# Editing a minibinder against a Fusobacterium acetyltransferase

The target is a GNAT-family acetyltransferase from Fusobacterium.

Target sequence: MKFRELVEIDLEYLNKIVELEEEAFEGQGGVDLWILKALIRYGKVFVLEDKNGELVSVLEFMQVFEKKEAFLYGICTRKKYRRQGWAEYILDLGEKYLKEKFYHGIALTVDPKNEIAIHLYKNKDYKVLELQENEYGEGIHRLLMKKSLE

Starting binder: MTPSELRREALAAGSGDEELAALLAAVVGPQDSDSTRARQGKREIALNRLLREGESPDAPPSLKAAKALYDALDRAIFEELRKEIEENEQQ

Predicted structure:
Amino acid sequence: MKFRELVEIDLEYLNKIVELEEEAFEGQGGVDLWILKALIRYGKVFVLEDKNGELVSVLEFMQVFEKKEAFLYGICTRKKYRRQGWAEYILDLGEKYLKEKFYHGIALTVDPKNEIAIHLYKNKDYKVLELQENEYGEGIHRLLMKKSLE
Amino acid sequence: MTPSELRREALAAGSGDEELAALLAAVVGPQDSDSTRARQGKREIALNRLLREGESPDAPPSLKAAKALYDALDRAIFEELRKEIEENEQQ
């Protein structure tokens, strides 16, 4: 597996990322091309590629300007590579990158009913901090979690 | 009841009704991906349907029971998370 930061905008490659996002979120709610370009230019986007250069996983961060804190925007893994530890692996590498760049922490939100994701984040030492009820409409809640990199 | 017990009962509430079983699997079943975005396609559609149709006086009894289990699950999860948040604030 090859870990790399996306810094150049190759439209053909970006469309492969958009396709992975569409697979992961069934055509709704994934990162589209417009947001992906913004994340690359003004945030950080990391990928895992297999030995053939095929896309395995994507990790997206925004920055919290006033805090030297990253916000984990999203993480998704190609369907055939799921449940093999690649989401945890790309997250470990992204956290290491941010720590080496002197980020103080990482914030994220997650569906309170997504037990698998919450377990992953707790195992990575993220702490539950705030329940955001109806954040995106009735019944759509988010759970704020944070990890210190200090 | 614990969130795990309520999730199991909510999923079981659709037994014998393929449409209801699919709706409940989408709303309370395991999730394969994570994102800060709230929308997840069919899950959000299923949730909106459960919340609106399950309130209807004309809703089938099985749909009313499923919504009651979902609401109980939601409350149980929030109770546990609020306790955890409170504990973390004290640290």

Every structure and binding outcome here is a computational prediction, not a measurement.

## Step 1: R7N + D32Y + I85H

Q: Does editing the binder with R7N + D32Y + I85H help or hurt?

A: It is predicted to hurt badly. Originally, binder R7 and D32 form salt bridges with target E115 and R83, respectively, and helix 4's I85 rests on target strand V128–L131. The variant cannot be placed reliably, so its contacts are unknown. The starting binder remains the current lead.

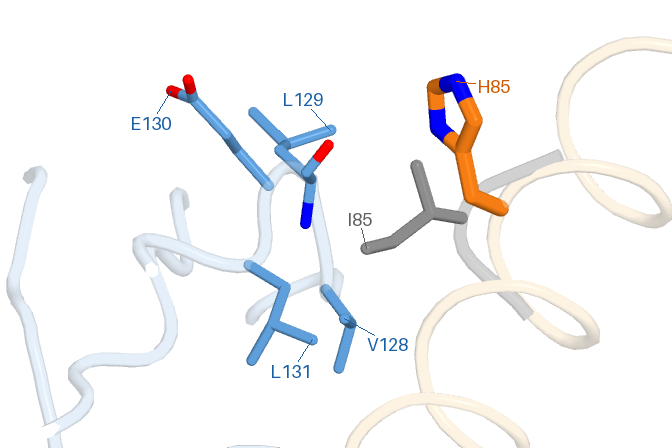
I85H overlaid on the earlier pose, with the old side chain gray, the new one orange and target V128–L131 blue. Dashes in these pictures mark polar contacts in a single prediction; the text counts only contacts that most of the models share.

## Step 2: Q31N + R39I + E84A

Q: Any binding benefit from Q31N + R39I + E84A?

A: None, it's a large predicted liability. Beforehand, binder Q31 hydrogen-bonds to target D111, binder R39 grazes target Q28 and G29, and binder E84 pairs with target K122. Losing polar contacts may matter, but no trustworthy pose emerges.

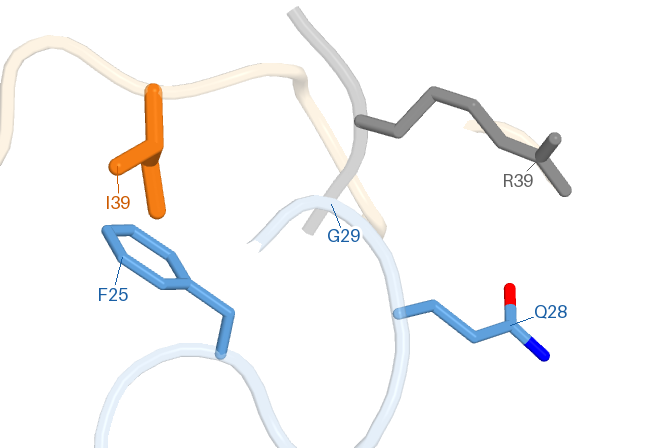
R39I overlaid on the earlier pose, near target Q28 and G29.

## Step 3: E44L + Y70D + N88M

Q: Does E44L + Y70D + N88M weaken binding?

A: Yes, in the prediction it does. Position 44 still touches target I140. On helix 4, position 70 trades packing and hydrogen bonding with target K113 for a salt bridge, while M88 meets target K127 but loses asparagine's hydrogen bond to target V128.

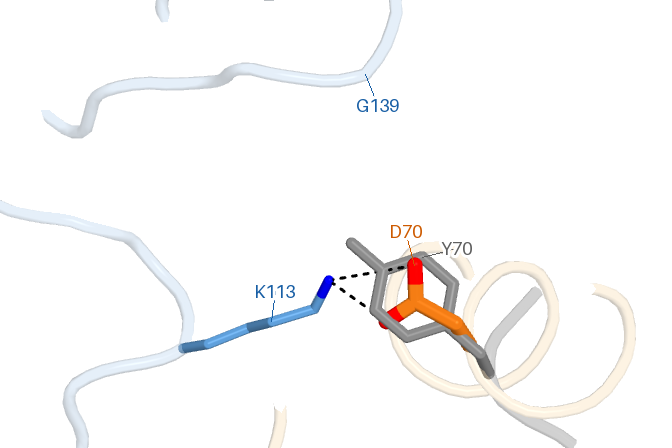
Y70D with target K113 and G139.

## Step 4: S33A + L47T + N48R

Q: Does S33A + L47T + N48R help or hurt?

A: It helps, as modelled, and becomes the current lead. Loop position 33 moves from target F25 and N114 to the nonpolar I116 and A117. On helix 3, T47 shifts from target G139 to I140, and position 48, previously unengaged, reaches target I140 and the Y136 backbone. The binder's short strand also slides along the target, with neighbouring D34 now pairing with target T77 instead of I75. No edit can be credited alone.

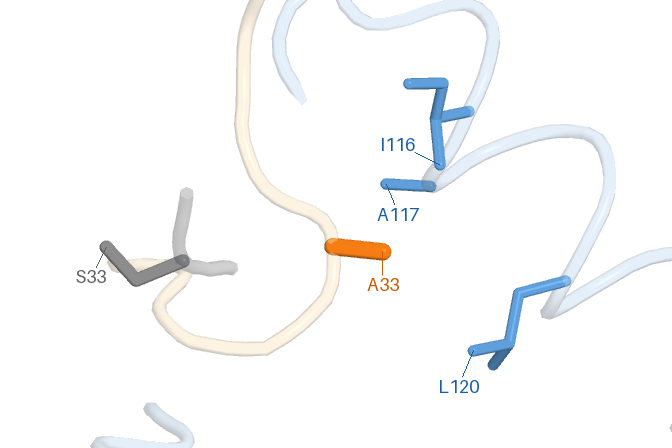
S33A with target I116, A117 and L120, the old binder overlaid on the new pose.

## Step 5: A38K + R39K

Q: Any binding benefit from A38K + R39K?

A: None, it's a computed liability. Loop position 38 loses its packing against target F71 and Y73 and its backbone pairing with the latter, while position 39 leaves target Y136. A long, charged lysine probably fits poorly where alanine sat.

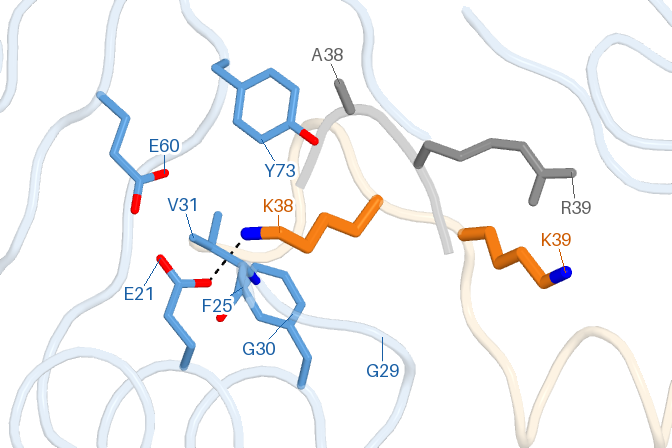
A38K + R39K with target F25, V31 and Y73.

## Step 6: R7D + Q40E

Q: Does R7D + Q40E weaken binding?

A: Yes, predicted binding falls sharply. On helix 1, position 7 loses its salt bridge to target E115 and its hydrogen bond to target K113. Previously free, loop position 40 pairs with target R142 but approaches target D111, which may repel it.

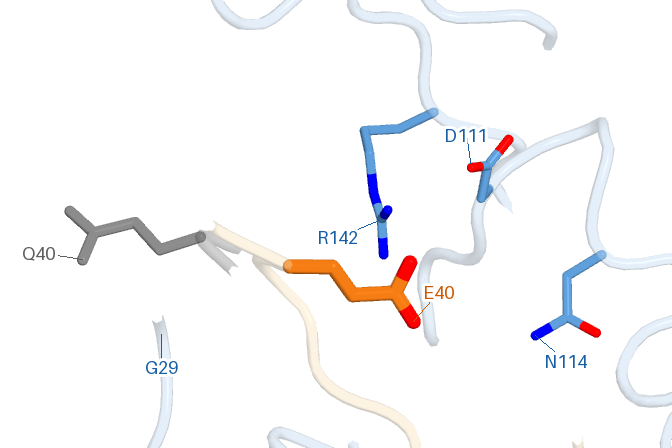
Q40E with target D111 and R142.

## Step 7: E44R + R48E

Q: Does E44R + R48E help or hurt?

A: It hurts in the model. Position 44 stays against target I140, but E48 only brushes it and loses the hydrogen bond to target Y136. Glutamate cannot donate to a backbone carbonyl as arginine can, a plausible cause.

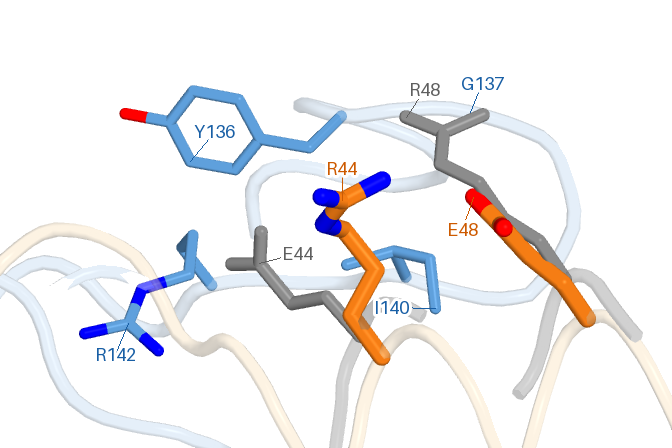
E44R + R48E with target Y136 and I140.

## Step 8: D34E + D74P

Q: Any binding benefit from D34E + D74P?

A: None, the predicted cost is large. Loop residue E34 stays beside target T77, R82 and R83. Binder position 74 loses its salt bridge to target K113 and hydrogen bond to target H141, and proline may also distort helix 4.

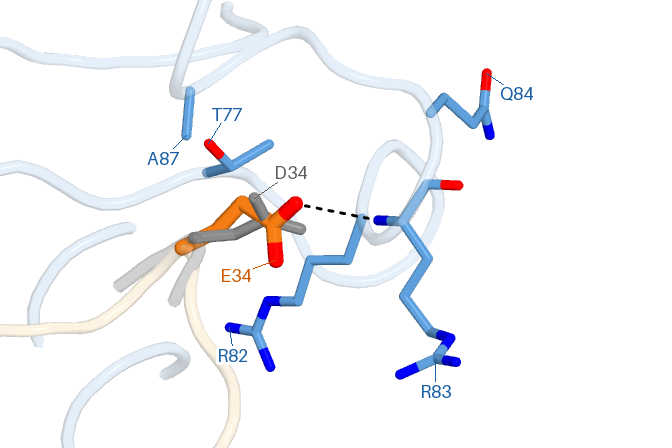
D34E with target T77, R82 and R83.

## Step 9: Q40Y + E44F

Q: Does Q40Y + E44F weaken binding?

A: Yes, it is expected to. The rings add little: Y40 skims target G29, and F44 touches target I140 as glutamate did. Meanwhile, binder Q31, S35 and R48 lose hydrogen bonds to the target backbone.

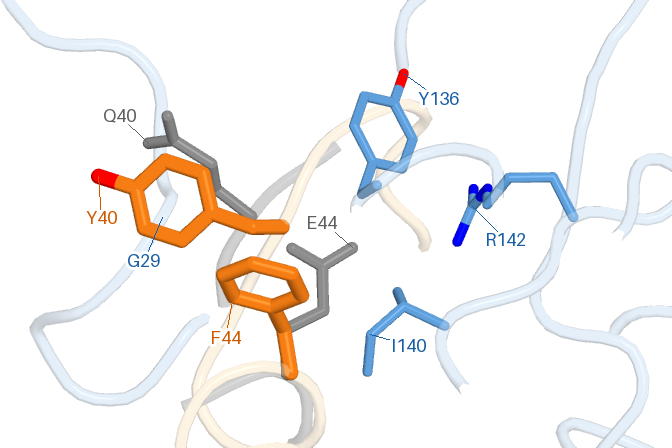
Q40Y + E44F with target G29, Y136 and I140.

## Step 10: T36W + R48Y

Q: Does T36W + R48Y help or hurt?

A: It hurts predicted binding. Strand position 36 exchanges a hydrogen bond to target Y121 for packing against target L72, L108 and T109, while binder Y48 preserves arginine's contacts. These contacts do not readily explain the decline.

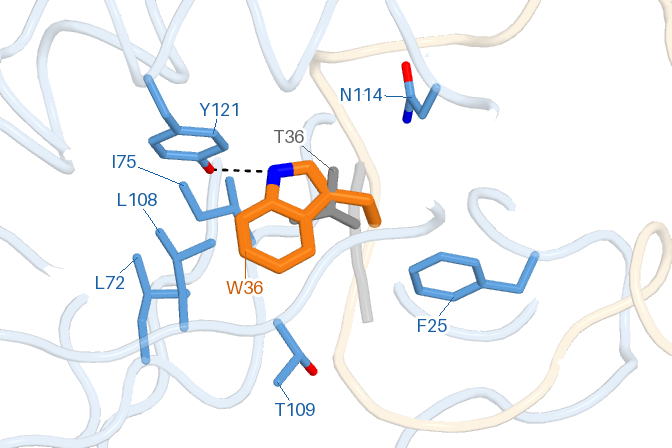
T36W with target L72, L108, T109 and Y121.

## Step 11: A38M + I85Y

Q: Any binding benefit from A38M + I85Y?

A: None, it's a major modelled liability. Binder M38 retains alanine's contacts, but Y85 loses target V128 and L131, keeping L129 and E130. A flat ring may suit this surface less than branched isoleucine does.

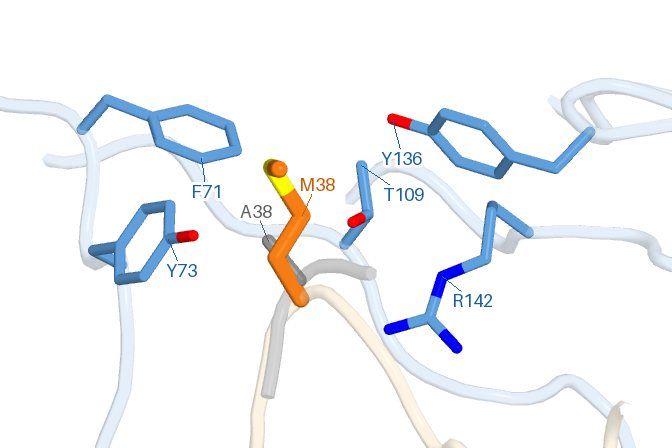
A38M with target F71, Y73 and R142.

## Step 12: Q40D + D74I

Q: Does Q40D + D74I weaken binding?

A: No, it strengthens predicted binding, and both edits join the current lead. Binder D40 only grazes target Q28. Position 74 gives up polar bonds to target K113 and H141 and lies against that lysine, perhaps exploiting its hydrocarbon stem. Nearby, binder F78 gains target P112, while binder Y70 leaves target K113. The salt bridge at 74 thus appears dispensable.

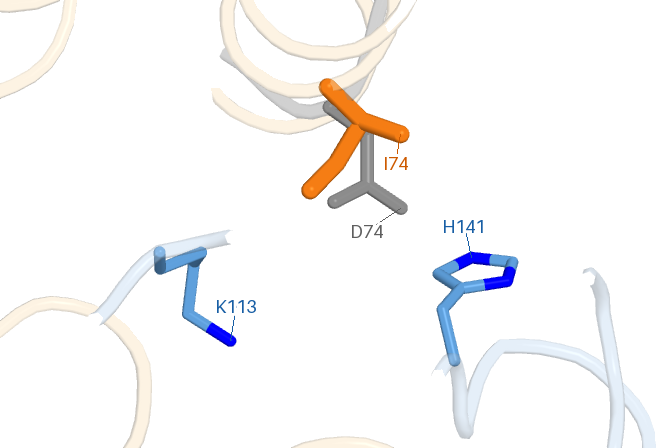
D74I with target K113 and H141.

## Step 13: T36V + K42Y

Q: Does T36V + K42Y help or hurt?

A: It is computed to help, and both edits carry forward. Binder V36 loses threonine's hydrogen bond to target Y121 but adds packing to its backbone pairing with target I75. Valine, similarly sized and nonpolar, suits strands. On helix 3, Y42 gives up a salt bridge to target E26, stays against it, and gains backbone pairing with target Q28. Either edit could be responsible.

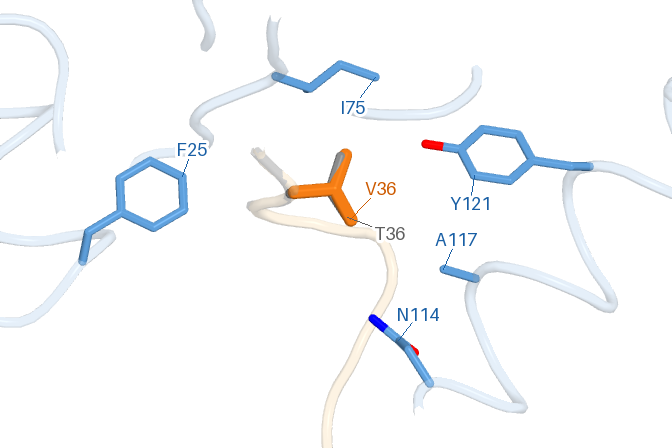
T36V with target I75 and Y121.

## Step 14: R37Y + I85R

Q: Any binding benefit from R37Y + I85R?

A: None, it's a severe predicted liability. Strand position 37 gains packing but forfeits salt bridges to target E21 and E60. Binder R85 retains only target L129 from isoleucine's patch. Both charge pairing and hydrophobic fit probably suffer.

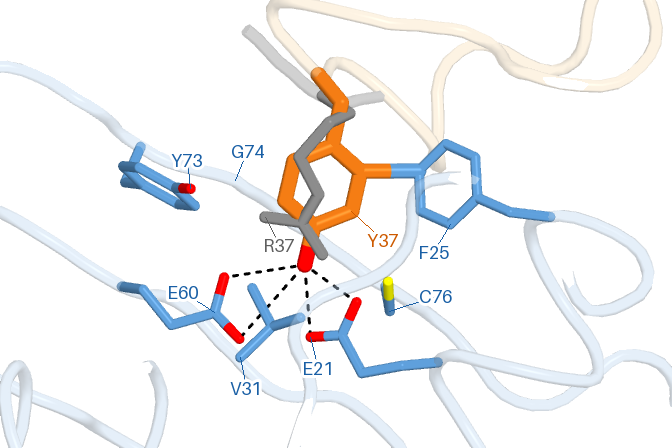
R37Y with target E21, F25, E60 and Y73.

## Step 15: V28G + T47P

Q: Does V28G + T47P weaken binding?

A: Yes, greatly, according to the model. Position 28 hardly reaches target K113 either way. Binder P47 loses target I140, and neighbouring R48 loses its hydrogen bond to target Y136. Glycine and proline may destabilize helices 2 and 3, respectively.

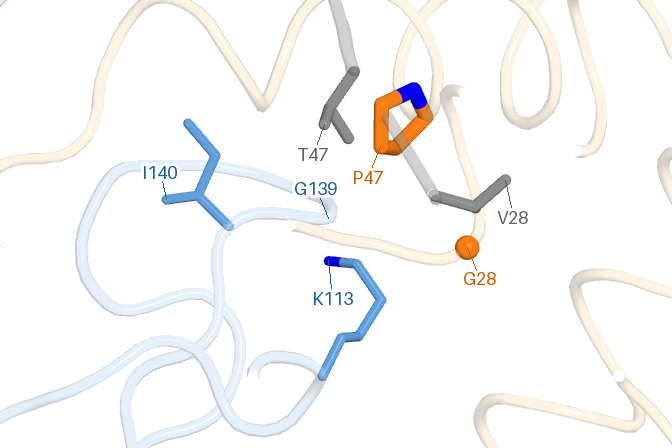
V28G + T47P with target K113, G139 and I140.

## Step 16: A26V + E55R

Q: Does A26V + E55R help or hurt?

A: It helps in the prediction and becomes the current lead. Position 26 on helix 2 makes no lasting contact either way. On helix 3, the previously unengaged position 55 forms a salt bridge with target E138, which binder L51 now touches too. Charge matching is the likely reason, though the edits are not tested separately.

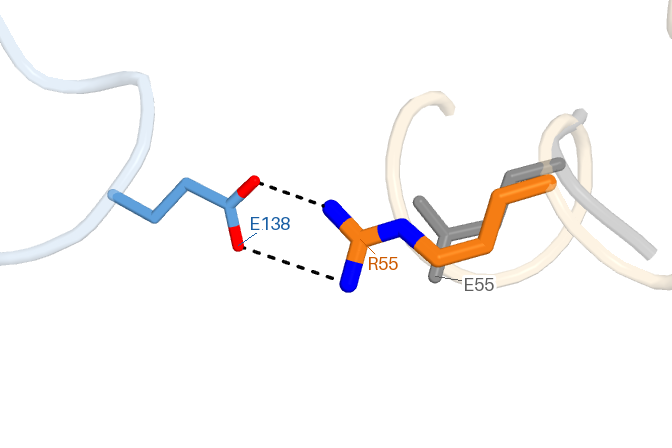
E55R with target E138.

## Step 17: S35W + I77D

Q: Any binding benefit from S35W + I77D?

A: None, the computed penalty is large. Strand position 35 gains packing against target A24, C76 and R82 but loses serine's hydrogen bond to target T77. On helix 4, D77 nearly abandons target P112 and K113, suggesting that this surface prefers a hydrophobic partner.

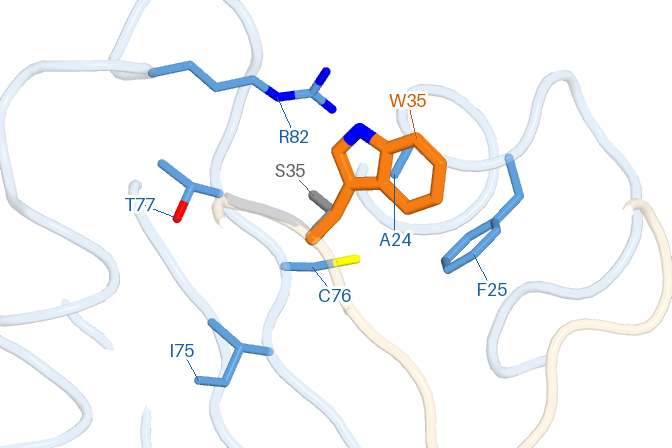
S35W with target A24, F25, C76 and T77.

## Step 18: R37S + I77Q

Q: Does R37S + I77Q weaken binding?

A: Yes, modelled binding drops. Binder S37 keeps target F25 but loses target Y73 and the salt bridges to E21 and E60. Binder Q77 keeps target K113 but loses P112. Positive charge at 37 and hydrophobic packing at 77 again seem useful.

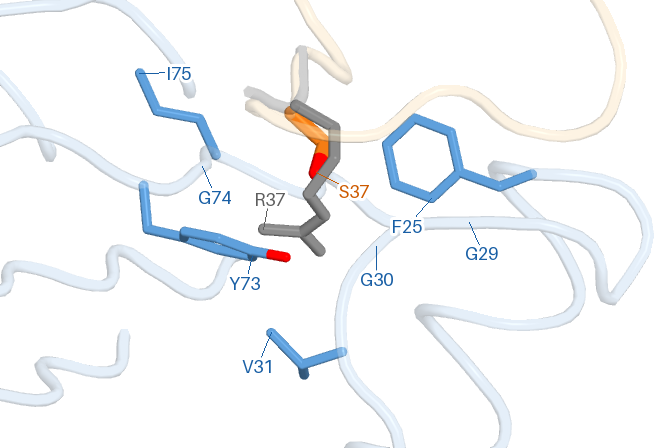
R37S with target F25, V31 and Y73.

## The final design

The best design comes from step 16 and is predicted to bind far better than the start. It carries A26V + S33A + T36V + Q40D + K42Y + L47T + N48R + E55R + D74I.

Final binder: MTPSELRREALAAGSGDEELAALLAVVVGPQDADSVRARDGYREIATRRLLREGRSPDAPPSLKAAKALYDALIRAIFEELRKEIEENEQQ

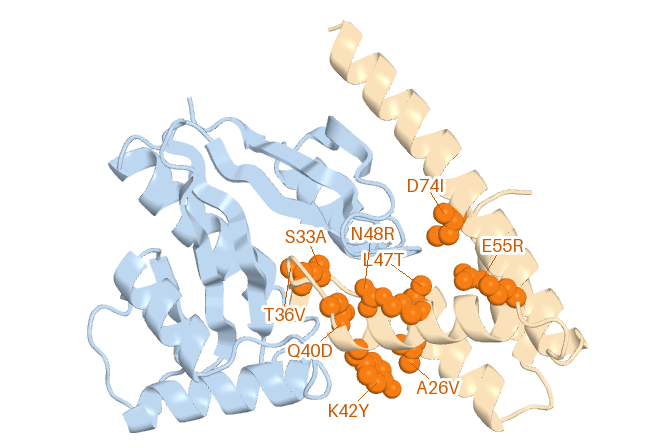
The final complex, with the target pale blue, the binder pale orange and changed side chains as orange spheres.

## What this target wants

The predictions favor a binder segment at 34–38 whose backbone pairs with target T77, I75 and Y73. Its preferred side chains are compact (D34, S35, V36, A38), apart from R37, which reaches target E21 and E60. Elsewhere, binder R7 pairs with target E115, binder Q31 hydrogen-bonds to target D111, and the small A33 fits against target A117 and L120.

On helix 3, they favor Y42 beside target E26 and Q28, T47 against target I140, and arginines at 48 and 55 for the target's Y136 backbone and E138.

On helix 4, they favor hydrophobic I74, I77, F78 and L81 around target P112 and K113, and I85 on target V128–L131. Binder R82, E84 and N88 add polar bonds to target E133, K122 and V128, respectively.

Because the edits come in groups, individual preferences remain inferences. The predictions argue against proline or glycine substitutions in the helices, bulky residues at 35, 36 and 38, removing arginine at 7, 37 or 48, and replacing isoleucine at 77 or 85 with more polar side chains.